Editing a minibinder against a Polymorphobacter VOC family protein

Our subject is a patch on a VOC family protein from Polymorphobacter, formed by one face of a helix and the loop that follows it. A minibinder of 64 residues was modelled over this surface. Every structure and effect described here was predicted, and none was measured.

The target sequence was: MSPFHLAFRIDAIEPTRHFYAGLLGCRQGREAANWIDFEFYGHQISAHVGPRPEKVLMTRVDDEEVPLSHFGAIVDWPEWQRLAERIAASGNDFVVTPHVRFAGQPGEQGTFFVADPSGNVLEFKAFRDRSAIFANDHNDGSVGEQAA

The starting binder was: MSLIEKYFTPEDLEKAREHFPIMMEALEKKLKKVEENGEGEEAAEKILKRFSKNFKVLAKIYLN

A model of the two together, with the target as the first chain:
């Protein structure tokens, strides 16, 4: 499977390096004065210094409001716990605290949201059953709700 | 009672050390650094409040 590529806006290189390489453990790629790349769970993400947007569109996940545009990774259950512990141990607060969605249903997943130093929001998920990641079945309570 | 016991029962502390070693190792390092820097009890309390809150969140998921 080919890696995807995602470009996103940041405020500054050094806080971004500390978050993605330091806290999340991503391997750093190439770097210039105004951008830095990381290997992010087998994919390339490219962070570019730029102005903050004037408006951020929001959506709802369960009873929480998060930016419509967010990115992240689906990891296995042990890595999800290790990430949650690392973030909990840092100075960062969760945007949405770790919790389980669709408990007892085919799409049962752990999820949490965290912001990077520039306000970009990341979601990390783990599925109880990996075969459910790309399933097209129905979960109770998912109508009118976005899976984040 | 000690400062840590204001935020963790002895049972919770034992569980946290057993099940969440990454978080608890980081807590111990942060508290040691606060003491070494002479930052005082208020700084230590802020750290303990945050870690206690995070422990309860994680314990609800992993220690039901």
């Amino acid at each position: 499977m080919s890696p995807f590529h995602l470009a996103f806006r940041i405020d500054a290189i050094e806080p971004t390096r500390h978050f993605y390489a330091g806290l999340l453990g991503c391997r750093q790629g190439r770097e210039a004065a105004n951008w830095i790349d990381f290997e992010f769970y087998g994919h390339q993400i490219s962070a570019h210094v730029g102005p903050r947007p004037e408006k951020v569109l929001m959506t709802r996940v369960d009873d929480e409001e998060v930016p419509l545009s967010h990115f992240g990774a689906i990891v296995d259950w042990p890595e999800w716990q290790r990430l949650a512990e690392r973030i909990a141990a840092s100075g960062n607060d969760f945007v949405v605290t770790p919790h389980v969605r669709f408990a007892g249903q085919p799409g049962e997943q752990g999820t949490f949201f965290v912001a990077d130093p520039s306000g970009n929001v990341l979601e990390f998920k783990a599925f109880r059953d990996r075969s459910a990641i790309f399933a097209n079945d129905h979960n109770d309570g998912s109508v009118g709700e976005q899976a984040a | 009672m000690s400062l840590i016991e204001k935020y963790f029962t002895p049972e919770d502390l034992e569980k946290a050390r057993e099940h969440f070693p990454i978080m608890m190792e980081a807590l111990e390092k942060k508290l040691k650094k606060v003491e070494e820097n002479g930052e005082g009890e208020e700084a230590a309390e802020k750290i303990l409040k945050r870690f206690s809150k995070n422990f309860k969140v994680l314990a609800k998921i992993y220690l039901n």

Each mutant was made from the best design so far, which I'll call the baseline, and compared with it. Edits were always in the binder. Every residue I mention up to number 64 is the binder's, and every higher one is the target's.

The first mutant was L58Y, in the binder's fourth helix, where leucine lay against target E85 and P98. What it produced was weaker predicted binding. The mutant could not be placed reliably, so it is only a guess that tyrosine was too bulky.

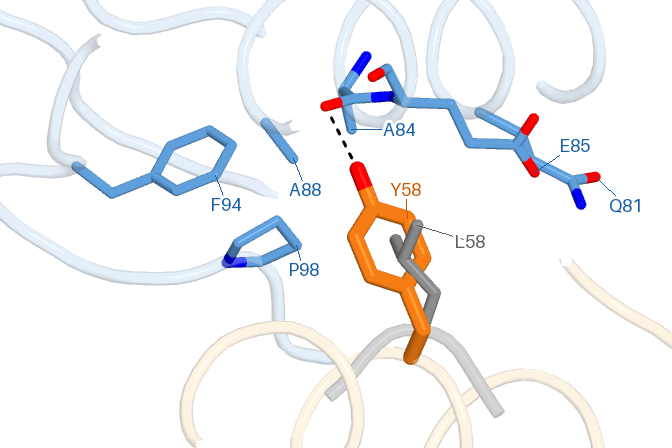
L58Y near target E85 and P98, with the old side chain gray, the new one orange and target residues blue. Each close-up shows one of several predicted models, with close polar atoms joined by dashes; some don't hold up in repeat predictions, and the text doesn't count them.

Next came A26E/I61E. A26, in the third helix, touched target A89, while I61, in the fourth, met W80, P98 and H99. The predicted effect on binding was negative. No dependable complex emerged. Both edits put charge beside largely nonpolar partners, and either could have been responsible.

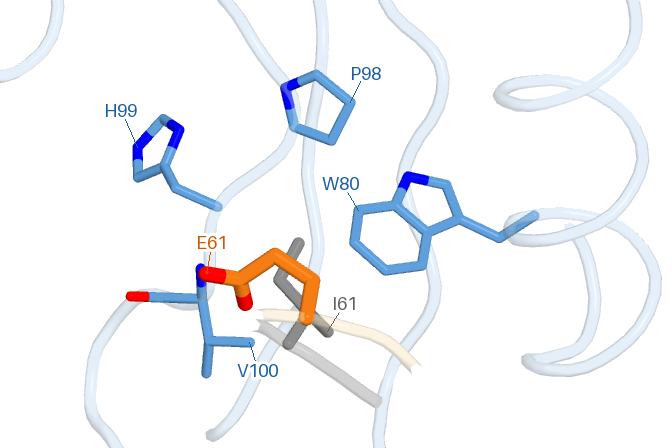
I61E beside target W80, P98, H99 and V100.

P21R/V57L changed a proline that grazed target E85 and a valine resting on P98. Versus the baseline, it was predicted to be the weaker binder. Its position on the target was uncertain, leaving no contacts to explain why.

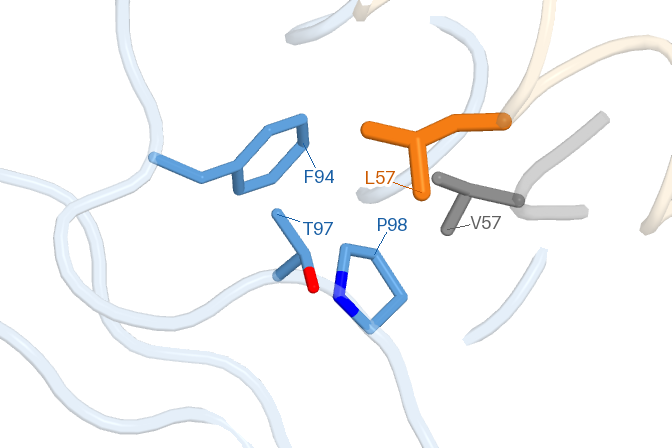
V57L beside target F94, T97 and P98.

M23P/I61E revisited the isoleucine beside target W80 and replaced a third-helix methionine that touched E85 and formed a backbone hydrogen bond with it. The calculation indicated impaired binding, with no trustworthy placement. Proline may have disturbed the helix, or glutamate may have been unwelcome at 61.

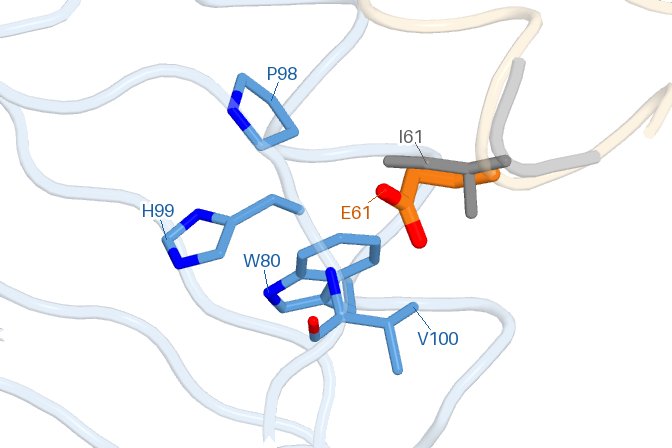
I61E, laid onto the earlier design's pose, near target W80, P98, H99 and V100.

F20K/L58M altered a loop phenylalanine lying against target Q81 and E85, along with the leucine beside E85 and P98. It was a loss for predicted binding. The complex was poorly defined, and I can't divide the blame between the edits.

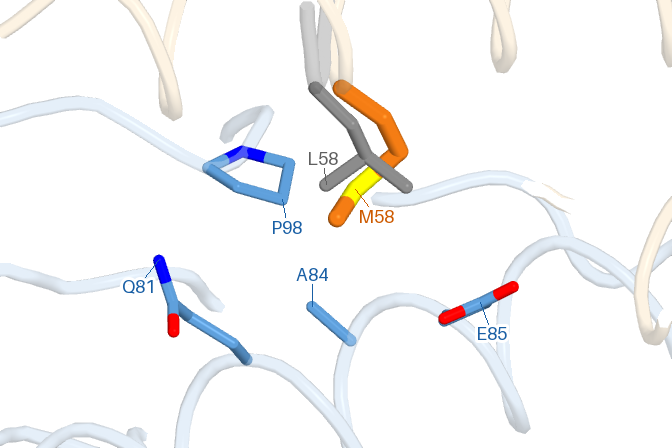
L58M among target Q81, A84, E85 and P98.

N54A replaced a fourth-helix asparagine that touched target A88 and hydrogen-bonded to its backbone. It produced weaker modelled binding and no settled arrangement. Alanine's side chain cannot form that bond, which is a plausible reason.

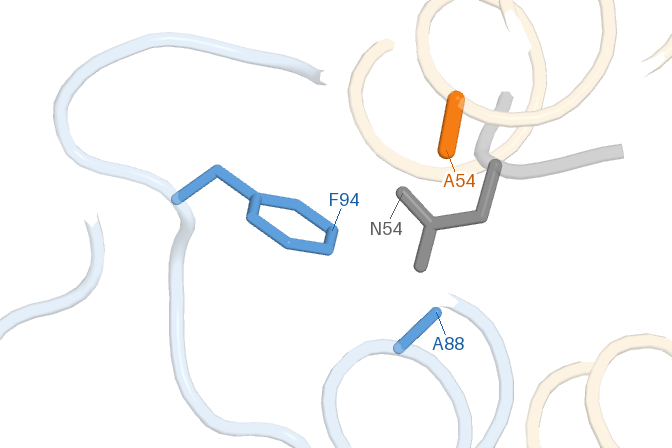
N54A beside target A88 and F94.

In F20H/I22Y, the phenylalanine had touched target Q81 and E85. The isoleucine had lain along R82, E85 and R86, with a backbone hydrogen bond to E85. The computed effect was negative. Without a credible complex, I can only suggest that more polar rings suited one or both sites poorly.

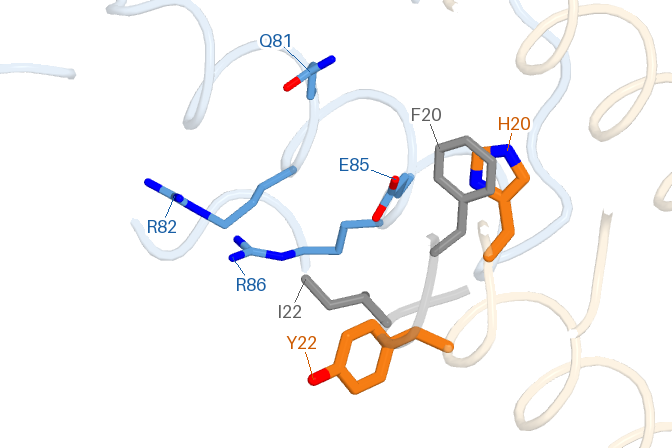
F20H and I22Y beside target Q81, R82, E85 and R86.

M23V, still made from the starting design, replaced the methionine that leaned on target E85 and shared a backbone hydrogen bond with it. Against the baseline, this was predicted to be by far the stronger binder, and it became the new baseline.

Valine touched E85 and A89, without the hydrogen bond. Elsewhere, binder R50 reached target D93, F51 reached G91, and K53 formed a salt bridge with D93. Binder H19 and F20 let go of Q81, and I22 left R82. My reading is that the shorter side chain let the binder settle toward the end of the target helix and the loop beyond.

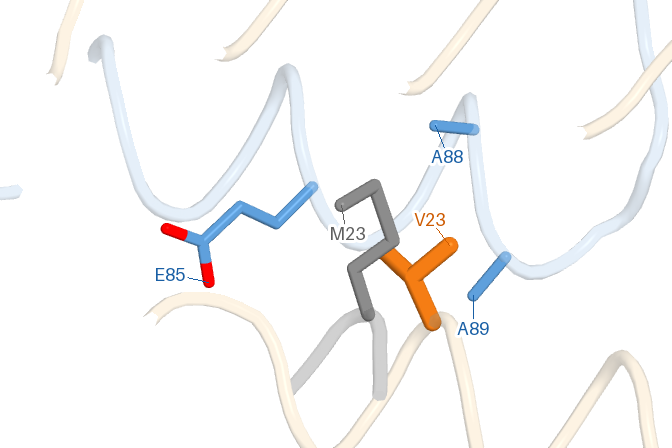
M23V beside target E85, A88 and A89.

Y62F removed the hydroxyl from a fourth-helix tyrosine that now touched target W80, Q81, A84 and P98. The model reported improved binding, and the edit was kept. Phenylalanine retained W80, Q81 and A84. A plain hydrophobic ring perhaps suited this patch better, though no new contact explained the gain.

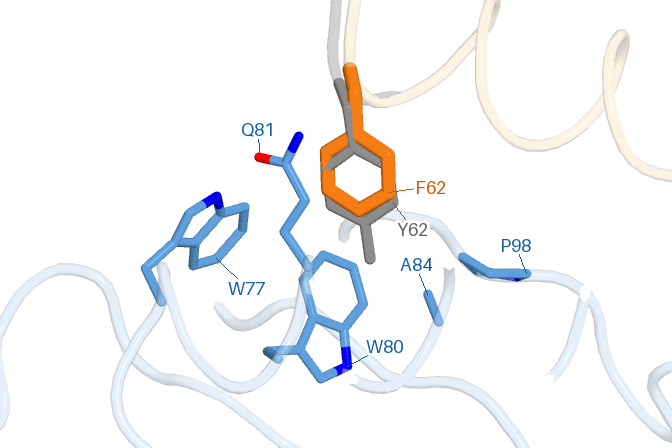
Y62F among target W77, W80, Q81, A84 and P98.

F51M/I61A changed two fourth-helix residues, a phenylalanine against target A89 and G91 and an isoleucine against W80 and H99. It was a gain for predicted binding, and both edits joined the baseline.

M51 stayed on A89, and A61 met P98. Binder K30 gained a hydrogen bond to the backbone of target S90, and F62 regained P98, while R50 lost its packing against D93. Slimmer side chains may have allowed a closer fit, but neither edit was tried alone.

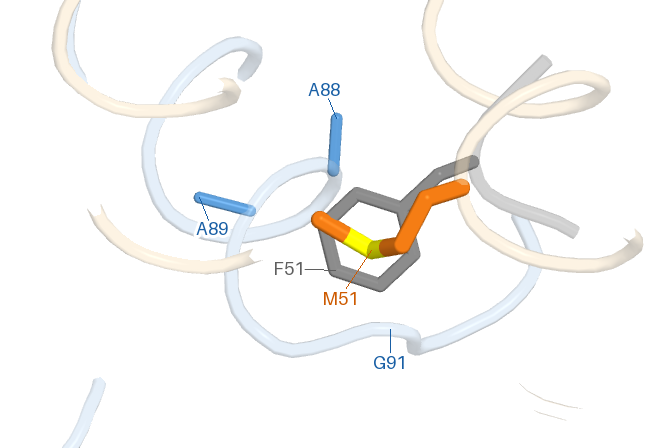
F51M beside target A88, A89 and G91.

R17Y changed a second-helix arginine with no lasting target contact. What it produced was essentially unaltered predicted binding, and it was not kept. Tyrosine found no steady partner either, presumably because the site lay outside the interface.

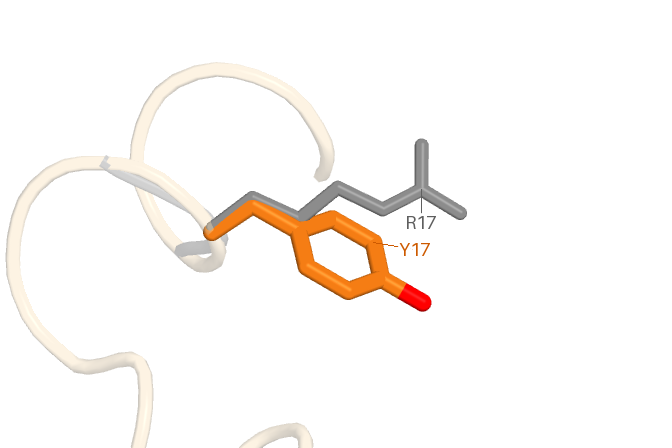
R17Y, with no target residue close enough to draw.

F20L replaced the loop phenylalanine, which by now touched only target E85. The predicted effect was strongly negative, and the binder could no longer be placed with confidence. Leucine is also hydrophobic, so the ring's size or flat shape probably mattered, either against E85 or in supporting the binder's own loop.

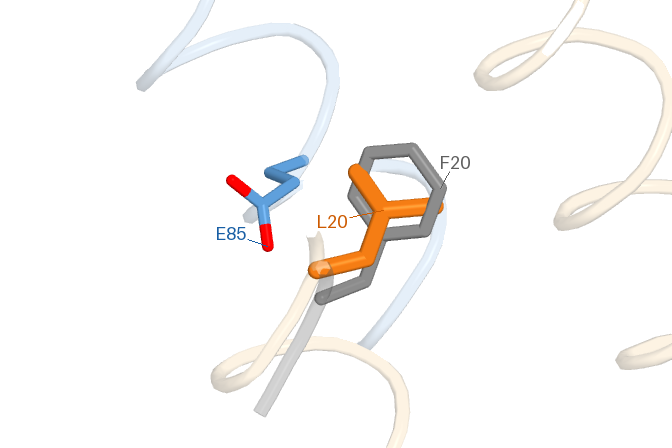
F20L beside target E85.

L58F enlarged the leucine now seated against target A84, E85 and A88. Versus the baseline, it was modelled as much the weaker binder.

The ring kept those partners and added F94 and P98, while binder H19, F20 and I22 recovered their early contacts with Q81 and R82. However, V23 and M51 left A89, and K30 lost its bond to S90. The extra bulk probably levered the binder off the end of the target helix, which would also fit the result with tyrosine.

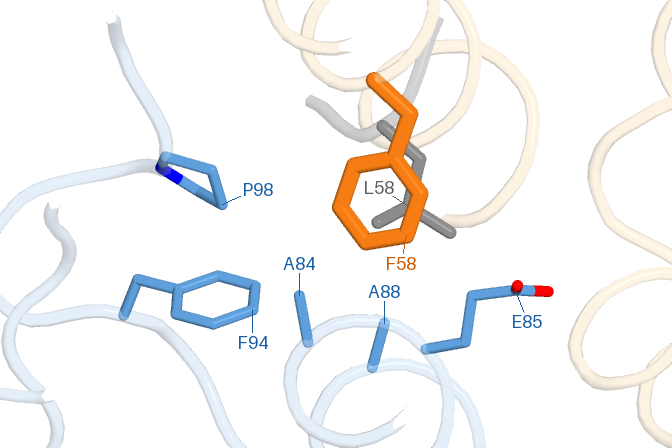
L58F among target A84, E85, A88, F94 and P98.

T9S/A26S changed a loop threonine with no steady partner and the alanine on target A89. The calculation showed about the same binding, so the baseline stood. S9 remained unengaged, while S26 touched A89 and hydrogen-bonded to its backbone. That bond may only have repaid the cost of taking a hydroxyl out of water.

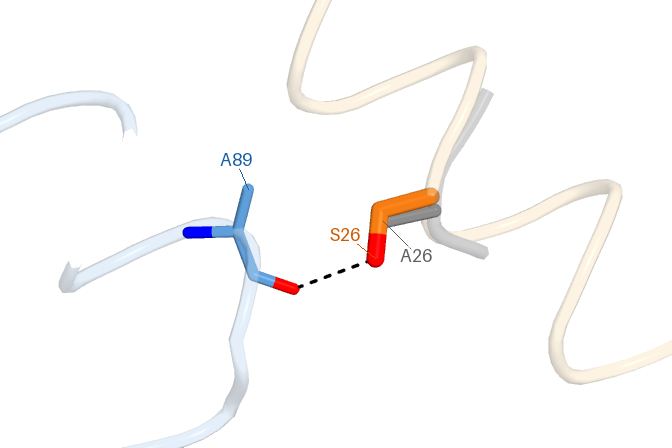
A26S beside target A89.

T9S/R17Y combined edits at two positions lacking persistent target contacts. It was roughly neutral for predicted binding and was set aside. Neither new residue engaged the target, which likely explains the result.

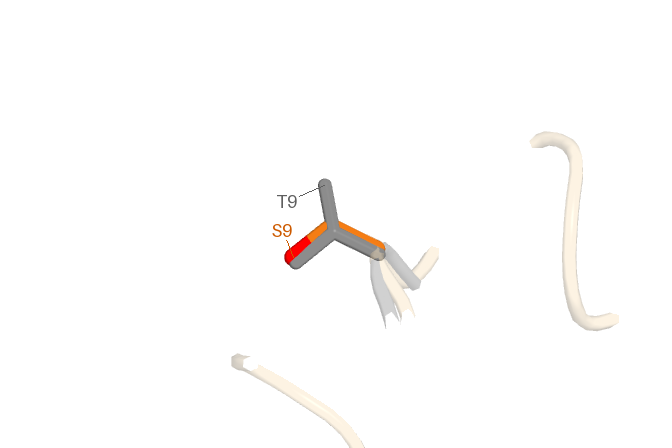
T9S, with no target residue close enough to draw.

F62Q replaced the ring lying against target W80, Q81, A84 and P98. It produced far weaker predicted binding, with no reliable complex. A flexible polar amide presumably could not replace a broad nonpolar surface there.

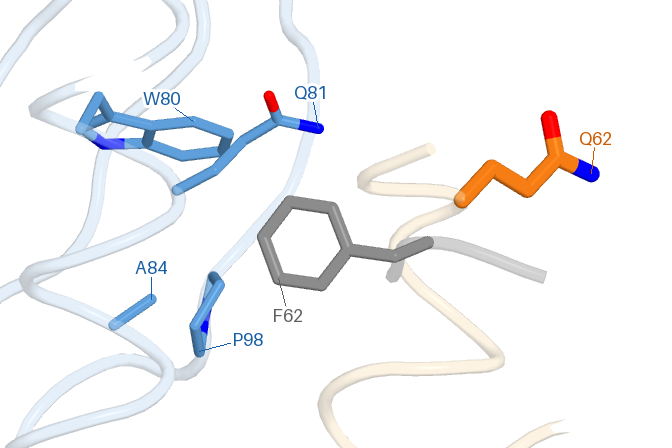
F62Q among target W80, Q81, A84 and P98.

F20M/A26V changed the residues touching target E85 and A89, respectively. The modelled effect was negative. Both replacements kept those partners. Binder I22 regained R82, and I22 and V23 made backbone hydrogen bonds to E85, but V23 left A89, K30 lost S90, and the salt bridge from K53 to D93 broke. The binder seemed to rock away from the target loop, though either edit could have caused that.

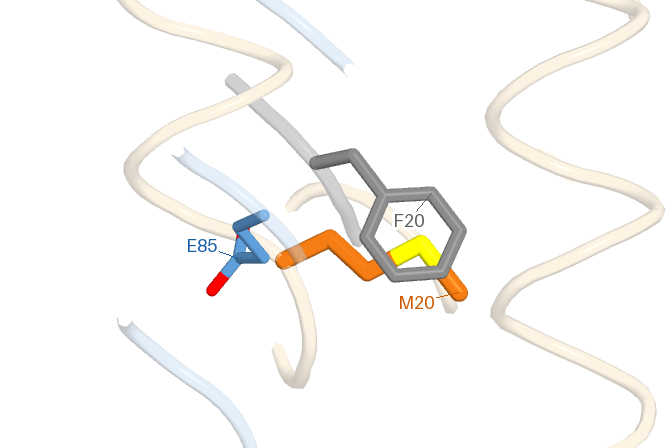
F20M beside target E85.

I22H replaced the third-helix isoleucine spanning target E85, R86 and A89. Compared with the baseline, it was expected to bind more weakly. Histidine only brushed A89, although binder K30 gained packing against S90. Isoleucine probably covered the carbon-rich parts of those side chains better than a polar ring could.

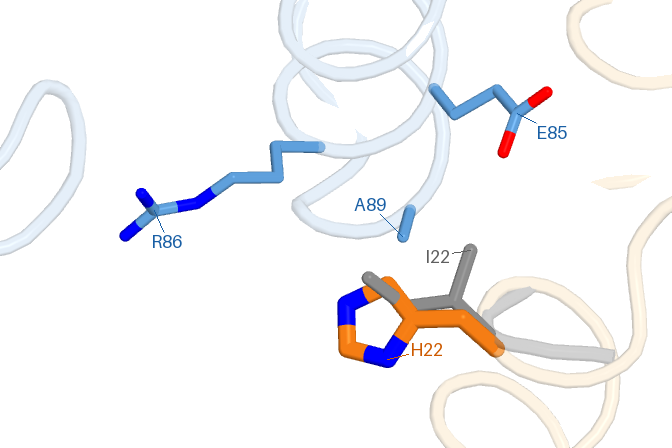
I22H beside target E85, R86 and A89.

R50K/F62Y changed an arginine that touched target G91 and formed a salt bridge with D93, plus the ring against W80, Q81, A84 and P98. It was a large loss for predicted binding.

Lysine kept the salt bridge but lost G91. Tyrosine kept the ring's partners and hydrogen-bonded to the W80 backbone. Elsewhere, contacts grew around Q81 and E85, while V23 and M51 left A89 and K30 lost S90. The earlier comparison at 62 suggests that tyrosine contributed, but lysine's share is unknown.

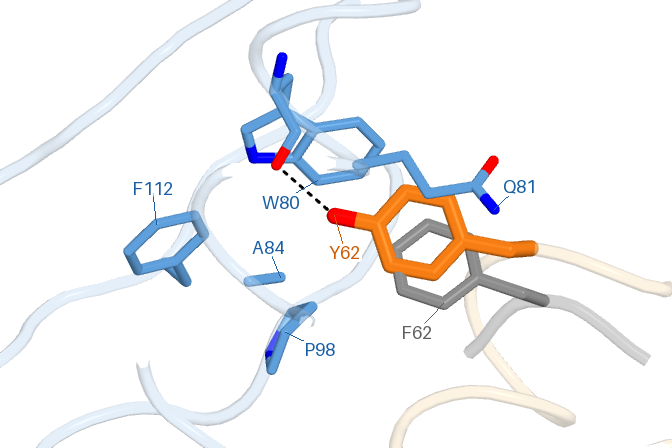
F62Y among target W80, Q81, A84, P98 and F112.

So the best design carried M23V/F51M/I61A/Y62F. It was predicted to bind far better than the start, with a confidently modelled interface.

Its sequence was: MSLIEKYFTPEDLEKAREHFPIVMEALEKKLKKVEENGEGEEAAEKILKRMSKNFKVLAKAFLN

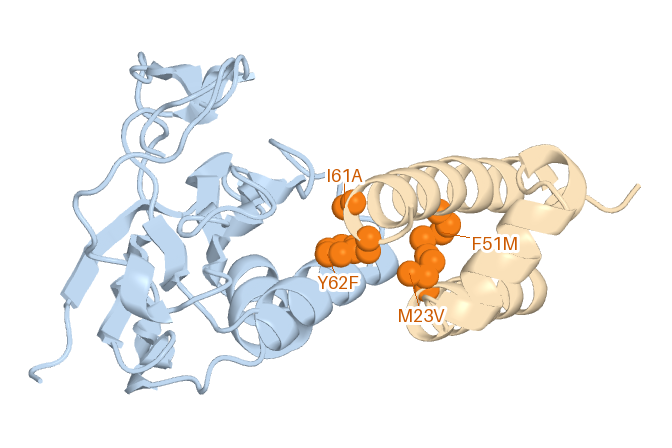
The final complex, with the target pale blue, the binder pale orange and side chains that differ from the start as orange spheres.

What does this target want from a binder? The predictions favor nonpolar cover along its helix, with phenylalanine at binder position 20 against E85, isoleucine at 22, leucine at 58 over A84 and A88, and phenylalanine at 62 beside W80. They favor a compact valine at 23 against A89 and, as a pair, methionine at 51 and alanine at 61. Around the helix end and loop, they favor polar links from binder N54 to the A88 and N92 backbones, from K30 to the S90 backbone, and from R50 and K53 to D93, with V57 covering F94, T97 and P98.

They disfavor aromatic bulk at 58, histidine at 22, alanine at 54, and removing the ring at 20 or 62. They also caution against trading contacts at A89 and S90 for contacts near Q81 and R82, since every mutant that made that trade was predicted to bind more weakly.